Fitting a nanobody to a cyclic nucleotide-binding domain-containing protein

A surface that mixes exposed backbone, nonpolar side chains and acidic groups poses a problem of balance: a binder must cover the greasy parts without leaving buried polar atoms unpaired. The site considered here, on a cyclic nucleotide-binding domain-containing protein, presents such a mixture across its strands and loops. All structures below are computed, so every binding effect is a prediction rather than a measurement.

Target sequence: MKLVDFMPNDVKKKLQHNTFSPGEIILYAETENDYVHFLIDGMAEAYIPNSQGGFSTVHIYKPGSFFGEAEQFYSGRKPVEISAMTPCIVDKLHRNDFFDWMKKDFEVTKLIIKEIVHKLILNSEYIEEISQLTVKERFLRCIATHYQLNNIKSLTKEEVAKETKSPVRSINRAIAACTKEGILCYKNRQIHILDKEKLQTYLR

Starting nanobody: QVQLVESGGGLVQPGRSLRLSCAASGYTISGSYSAWYRQAPGKQRELVASISSFDITYYADSVKGRFTISRDNGKNTVYLQMNSLKPEDTAVYYCNVGYKRYWGQGTQVTVSS

The predicted pose of the binder on its target:
Amino acid sequence: MKLVDFMPNDVKKKLQHNTFSPGEIILYAETENDYVHFLIDGMAEAYIPNSQGGFSTVHIYKPGSFFGEAEQFYSGRKPVEISAMTPCIVDKLHRNDFFDWMKKDFEVTKLIIKEIVHKLILNSEYIEEISQLTVKERFLRCIATHYQLNNIKSLTKEEVAKETKSPVRSINRAIAACTKEGILCYKNRQIHILDKEKLQTYLR
Amino acid sequence: QVQLVESGGGLVQPGRSLRLSCAASGYTISGSYSAWYRQAPGKQRELVASISSFDITYYADSVKGRFTISRDNGKNTVYLQMNSLKPEDTAVYYCNVGYKRYWGQGTQVTVSS
């Protein structure tokens, strides 16, 4: 059950109904937003610019999700850009009515907090994945160097972790990613190279 | 600076196929929303097909089952495969990336006997 399922009729009467075609912007980045948006149907994406000229996904919203709430709690905060991935039906509620609803129903307030905490957990997991990509590059350079020196057979995970200044759990994740890509595998406590040419591209 | 270059348009008989391509520079297609729009003379530009950052596709009812949007991240290119073309598909087709932020110049598709 989603937050919109608990909305009483007096709150529903205050909703403004909107529809969006795929590709339309629902919330513009860096603009004033006085509304909390409830996704009734369709899918929407929150995203930010990245350093490679594209965009990085912050969150994917499904029916029953809400967004635009952060700037209602935090003075001066502006939304990230959110756009329709599919045809969307979005109902919006003015911040005053949203806060009034929260004041009147603490169980609803707990559900809203739970959703905000869930979004925080997802963002934390994403940050960890990004840091692992950096570790993966250092790992591959380390492996390529030891392969070129013909001493890969004696190389332990612990030595790789120390050399790359990364925890062993991060090295385990790098091994898994590189195995999925077909570059190497780990068997019988040894690293085995599967794609010598691709590995050697990481030498400097 | 973002540049989008469409190609693959032309004159074709009804029932035939065309494949439109949109090569991007200065913008990464991988993990990004991309779309094809079209505009017939005297009409407003309409969404034809879109593909999300997670490969979720959407098609206008008028093209479902006939058109396929895809992308090749290695070539930084978005495609529109248009099969079973009809005269009503005649339009200028525009590549769009970044949720209405970047547009190509358009490529003409004309379907006539």

Residues are numbered sequentially along each chain, not by an antibody scheme. The binder meets the target mainly through its loops CDR1, CDR2 and CDR3. Each variant is made from, and compared with, the working design, meaning the best so far.

The replacement K100Y is predicted to be strongly unfavorable for binding. Lys100 in CDR3 lies against target Gly23, and the variant cannot be placed reliably on the target. A rigid ring may fit poorly there, and the starting design stays.

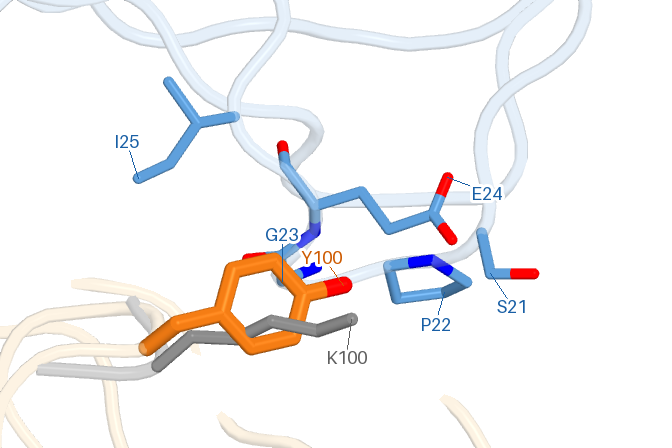
K100Y overlaid on the earlier pose near target Gly23 and Glu24, with the old side chain gray, the new one orange and target residues blue. Only one of the repeated predictions is pictured each time, with dashes for its possible hydrogen bonds; only those that persist from model to model count as bonds in the text.

With I56Q, Y58W and G98I, the binder is expected to be far looser than the working design. In CDR2, Ile56 covers target Met43 and Tyr58 rests on target Pro22 and Pro87, while Gly98 in CDR3 grazes target Phe55. No dependable pose emerges, and the loss cannot be assigned to one replacement.

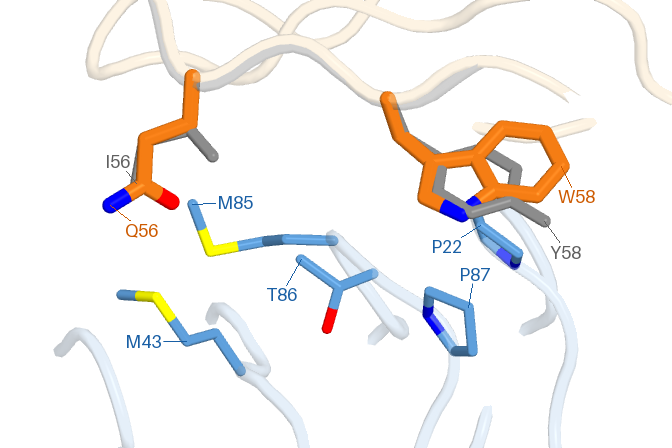
Y58W and I56Q overlaid on the earlier pose near target Pro22, Met43 and Pro87.

The binder is altered by S32G, Y33W and Y58E, and its predicted grip loosens greatly. Beforehand, binder Ser32 brushes target Phe55, and binder Tyr33 hydrogen-bonds to the target backbone at Pro22 and Gly23. The new contacts are uncertain, but trading the Tyr58 ring for a charge beside the target prolines is one plausible cost.

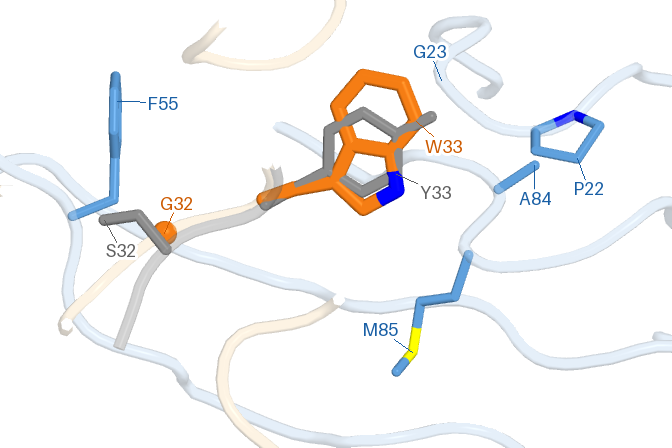
Y33W and S32G overlaid on the earlier pose near target Pro22, Gly23 and Phe55.

On its own, I56F has an unfavorable computed effect on binding. Isoleucine sits against target Met43, whereas the placement of phenylalanine is uncertain. Since both are nonpolar, size or shape probably matters here.

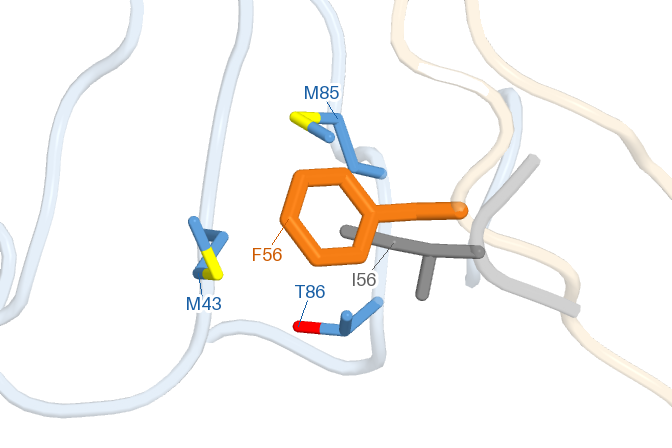
I56F beside target Met43, Met85 and Thr86.

The variant carrying Y99I and K100M is predicted to bind far more loosely. Binder Tyr99 lies against target Gly23, Tyr47 and Ser83 and hydrogen-bonds to target Glu45. Isoleucine cannot supply that bond, but with two replacements and no trustworthy pose, the cause stays open.

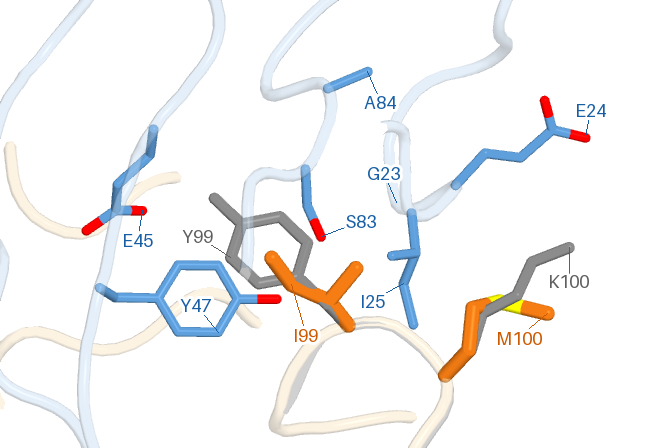
Y99I and K100M overlaid on the earlier pose near target Gly23, Glu45 and Tyr47.

CDR1 is altered by Y27W and S32N, and the modeled grip tightens greatly. Where Tyr27 reaches only target Gly54, tryptophan spreads across target Gly53, Gly54 and Phe55. Glycines leave the backbone exposed, which plausibly suits a broad, flat ring. Binder Asn32 turns a glancing contact with target Phe55 into a hydrogen bond to its backbone.

Elsewhere, binder Thr28 gains a backbone-to-backbone hydrogen bond with target Gly53, binder Tyr99 reaches target Phe55, and binder Tyr33 loses its bond to target Gly23. The contributions of the two replacements cannot be separated, and both enter the working design.

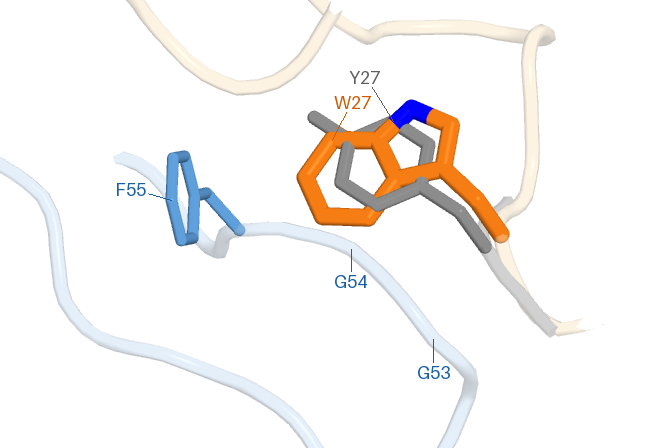
Y27W beside target Gly53, Gly54 and Phe55.

Y99N is computed to be strongly unfavorable for binding. It removes a ring that touches target Gly23, Tyr47, Phe55 and Ser83, and no reliable pose results. With the surrounding loops as they stand, a small amide apparently cannot compensate.

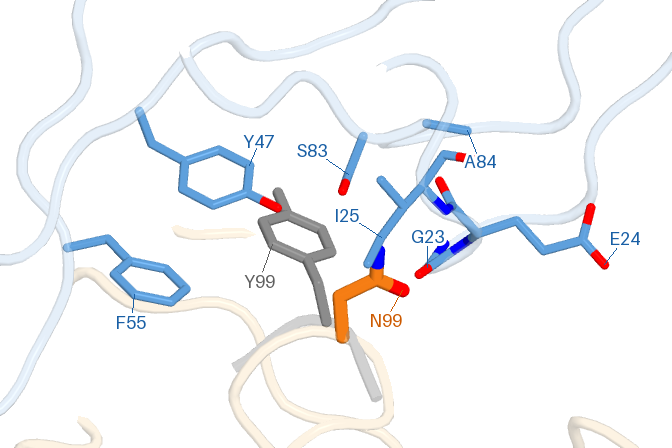
Y99N overlaid on the earlier pose near target Tyr47, Phe55 and Ser83.

With Y33K and Y58M, predicted binding is far looser than in the working design. The rings covering target Gly23, Pro22 and Pro87 give way to flexible chains whose positions are unresolved. Losing either flat surface could be responsible.

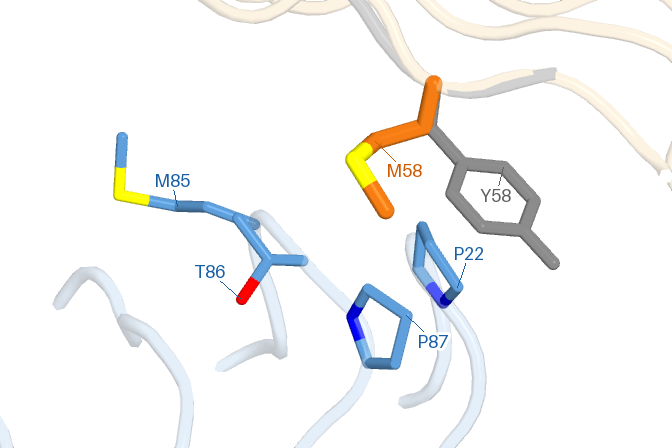
Y58M overlaid on the earlier pose near target Pro22 and Pro87.

The binder is altered by S53T, and its expected grip stays about as it was. Both side chains offer a hydroxyl that hydrogen-bonds to target Glu45, which may explain the tolerance. Other contacts shift, with binder Phe54 taking over target Met43 from binder Ile56, but bring no clear gain. Ser53 is retained.

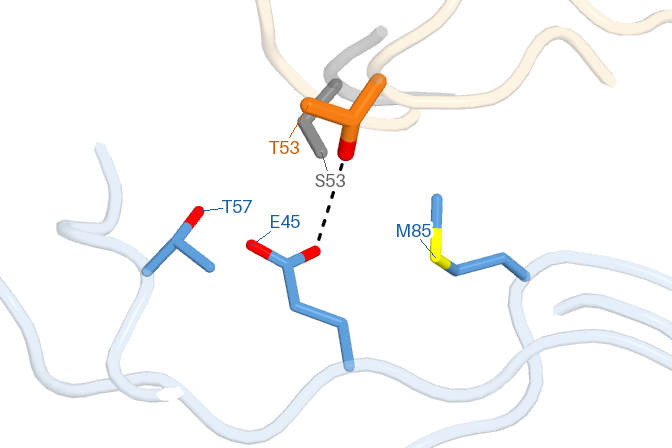
S53T beside target Glu45, Thr57 and Met85.

The predicted effect of Y99L is strongly unfavorable. Leucine has neither the flat ring nor the hydroxyl that reaches target Glu45, and its own contacts are uncertain. Nonpolar bulk alone seems insufficient in this partly polar patch.

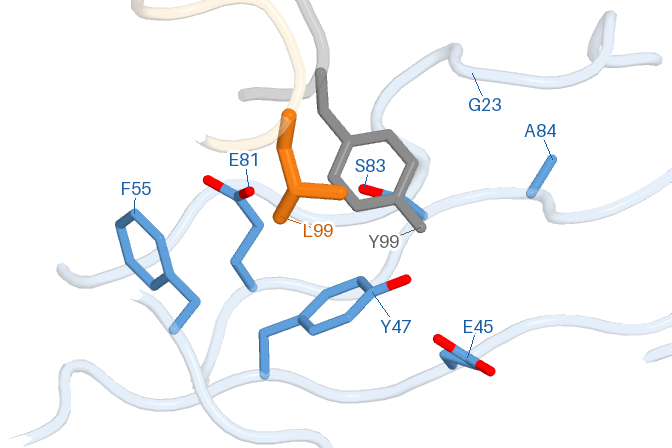
Y99L beside target Glu45, Tyr47 and Phe55.

A variant combining Y33F, G98L and Y99R is expected to bind far more loosely. It alters the ring over target Gly23, adds bulk near target Phe55 and gives up the contacts of binder Tyr99. Without a credible pose, these effects cannot be told apart.

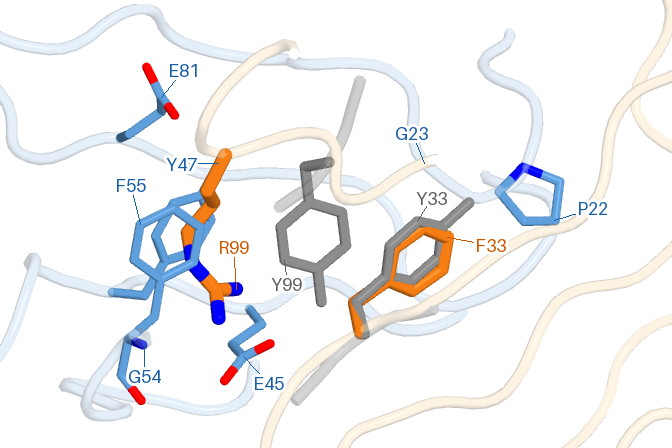
Y99R and Y33F overlaid on the earlier pose near target Gly23, Glu45 and Tyr47.

When the binder is altered by Y33F alone, its predicted grip tightens. Tyrosine contacts target Gly23, while phenylalanine covers target Pro22 as well. The hydroxyl no longer makes its original backbone bonds, so removing it may spare the cost of burying an unpaired polar group. Phe33 joins the working design, and the preceding loss now points toward G98L, Y99R or the combination.

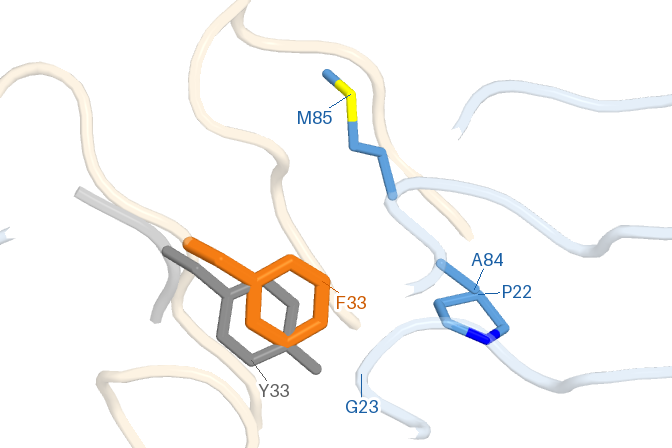
Y33F beside target Pro22 and Gly23.

Together, W27Y and K100P are modeled as strongly unfavorable for binding. Binder Trp27 spans target Gly53 to Phe55, whereas binder Lys100 now only skims target Gly23 and Glu24. The new pose is uncertain; the smaller ring may cover less, and proline may distort CDR3.

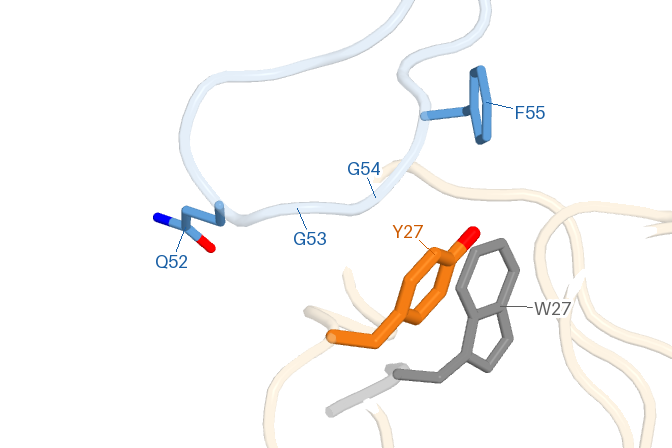
W27Y beside target Gly53, Gly54 and Phe55.

With G26S and Y99R, the binder is predicted to be far looser and has no well-defined pose. Binder Gly26 scarcely meets target Gly53, so losing the extensive contacts of Tyr99 seems the likelier cause, although glycine may matter to loop shape.

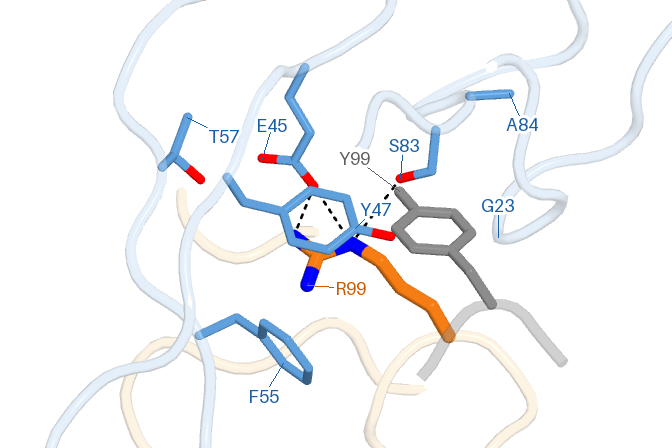
Y99R beside target Glu45, Tyr47 and Phe55.

The binder is altered by T28F, S52G and R101P, and its computed grip loosens greatly. Phe28 keeps the backbone-to-backbone bond with target Gly53 but loses threonine's side-chain bonds to the target backbone at Gln52 and Gly53. Gly52 hardly reaches target Met85, which serine lay against. Pro101 gives up arginine's contact with target Phe55 and its salt bridge to target Glu81. New contacts, including a bridge from binder Lys100 to that glutamate, apparently do not repay these losses.

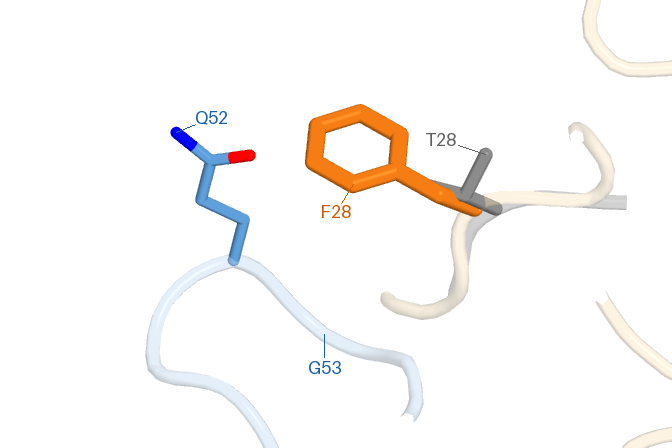
T28F beside target Gln52 and Gly53.

The combination F54L, Y99N and K100G is predicted to be favorable for binding. Leu54 preserves the contacts with target Ile60 and Met85. Asn99 exchanges the tyrosine's contacts for hydrogen bonds to target Tyr47, Ser83 and the backbone of Gly23, while Gly100 makes no lasting contact.

Y99N alone fared badly, so its effect depends on context. Perhaps a neighboring glycine lets CDR3 bend to position the amide, although no variant isolates this. All three replacements are carried forward.

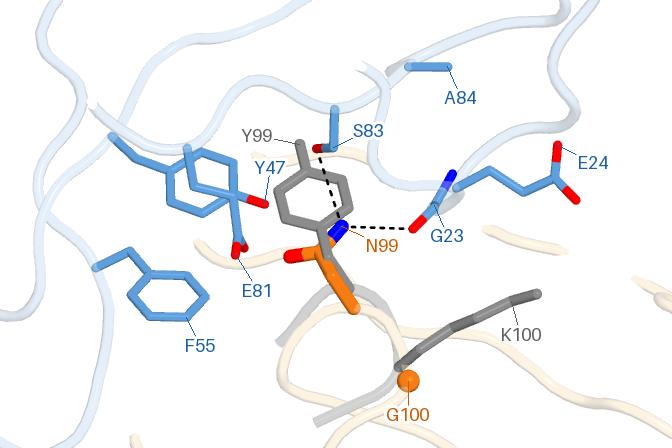
Y99N and K100G beside target Gly23, Tyr47 and Ser83.

With Y58K, the binder is expected to be far looser than the working design. The ring on target Pro22 and Pro87 is lost, and lysine cannot be placed with confidence. Aromatic faces stack well on prolines, an interaction that a flexible, charged chain probably cannot reproduce.

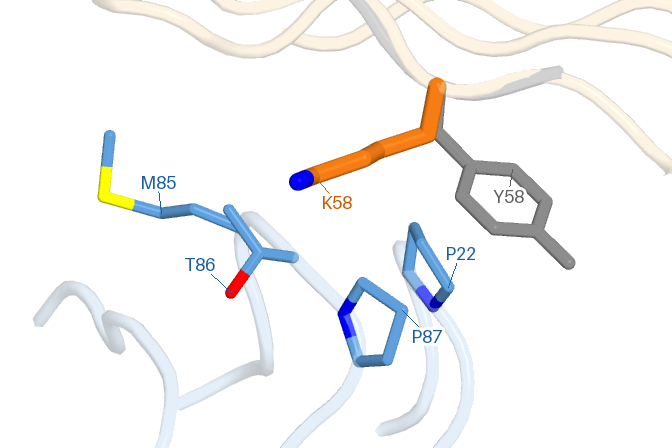
Y58K overlaid on the earlier pose near target Pro22 and Pro87.

The binder is altered by N99Y, and its predicted grip is essentially unchanged. In place of asparagine's hydrogen bonds, tyrosine again covers target Gly23, Tyr47, Phe55 and Ser83 and bonds to target Glu45. Either residue serves in this setting, suggesting that the earlier gain owes more to F54L, K100G or both. Asn99 stays.

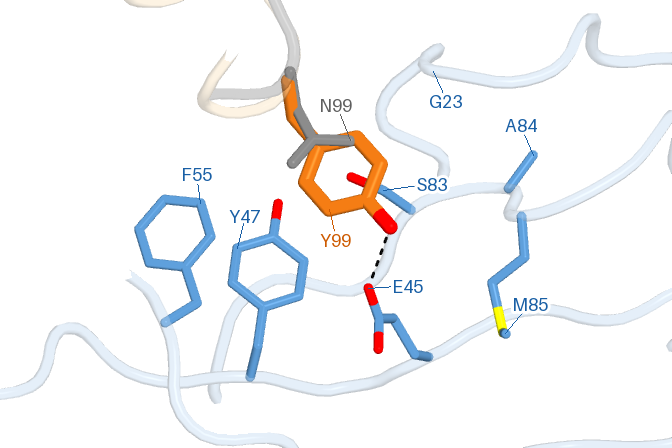
N99Y beside target Glu45, Tyr47 and Ser83.

The best design overall carries Y27W, S32N, Y33F, F54L, Y99N and K100G. It is predicted to bind far better than the starting nanobody, and its interface is modeled with confidence.

Final sequence: QVQLVESGGGLVQPGRSLRLSCAASGWTISGNFSAWYRQAPGKQRELVASISSLDITYYADSVKGRFTISRDNGKNTVYLQMNSLKPEDTAVYYCNVGNGRYWGQGTQVTVSS

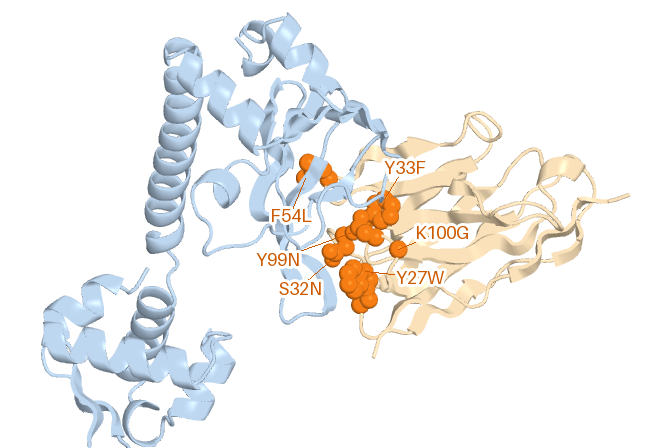
The final complex, with the target pale blue, the binder pale orange and side chains that differ from the start as orange spheres.

Against this target, the predictions favor aromatic rings over glycines and prolines: binder Trp27 on target Gly53 to Phe55, Phe33 on target Pro22 and Gly23, and Tyr58 on target Pro22 and Pro87. They favor small polar side chains where hydrogen-bond partners are exposed, with binder Thr28 and Asn32 facing target backbone and serine or threonine at position 53 facing target Glu45. The best design also keeps binder Leu54 and Ile56 on the nonpolar patch of target Met43, Ile60 and Met85, and binder Arg101 paired with target Glu81.

At binder position 99, the predictions favor a neutral hydrogen-bonding residue, either tyrosine or, in the company of Leu54 and Gly100, asparagine. Single replacements argue against leucine at 99, lysine at 58, phenylalanine at 56 and tyrosine at 100. Proline in CDR3 also looks risky, although it appears only alongside other replacements.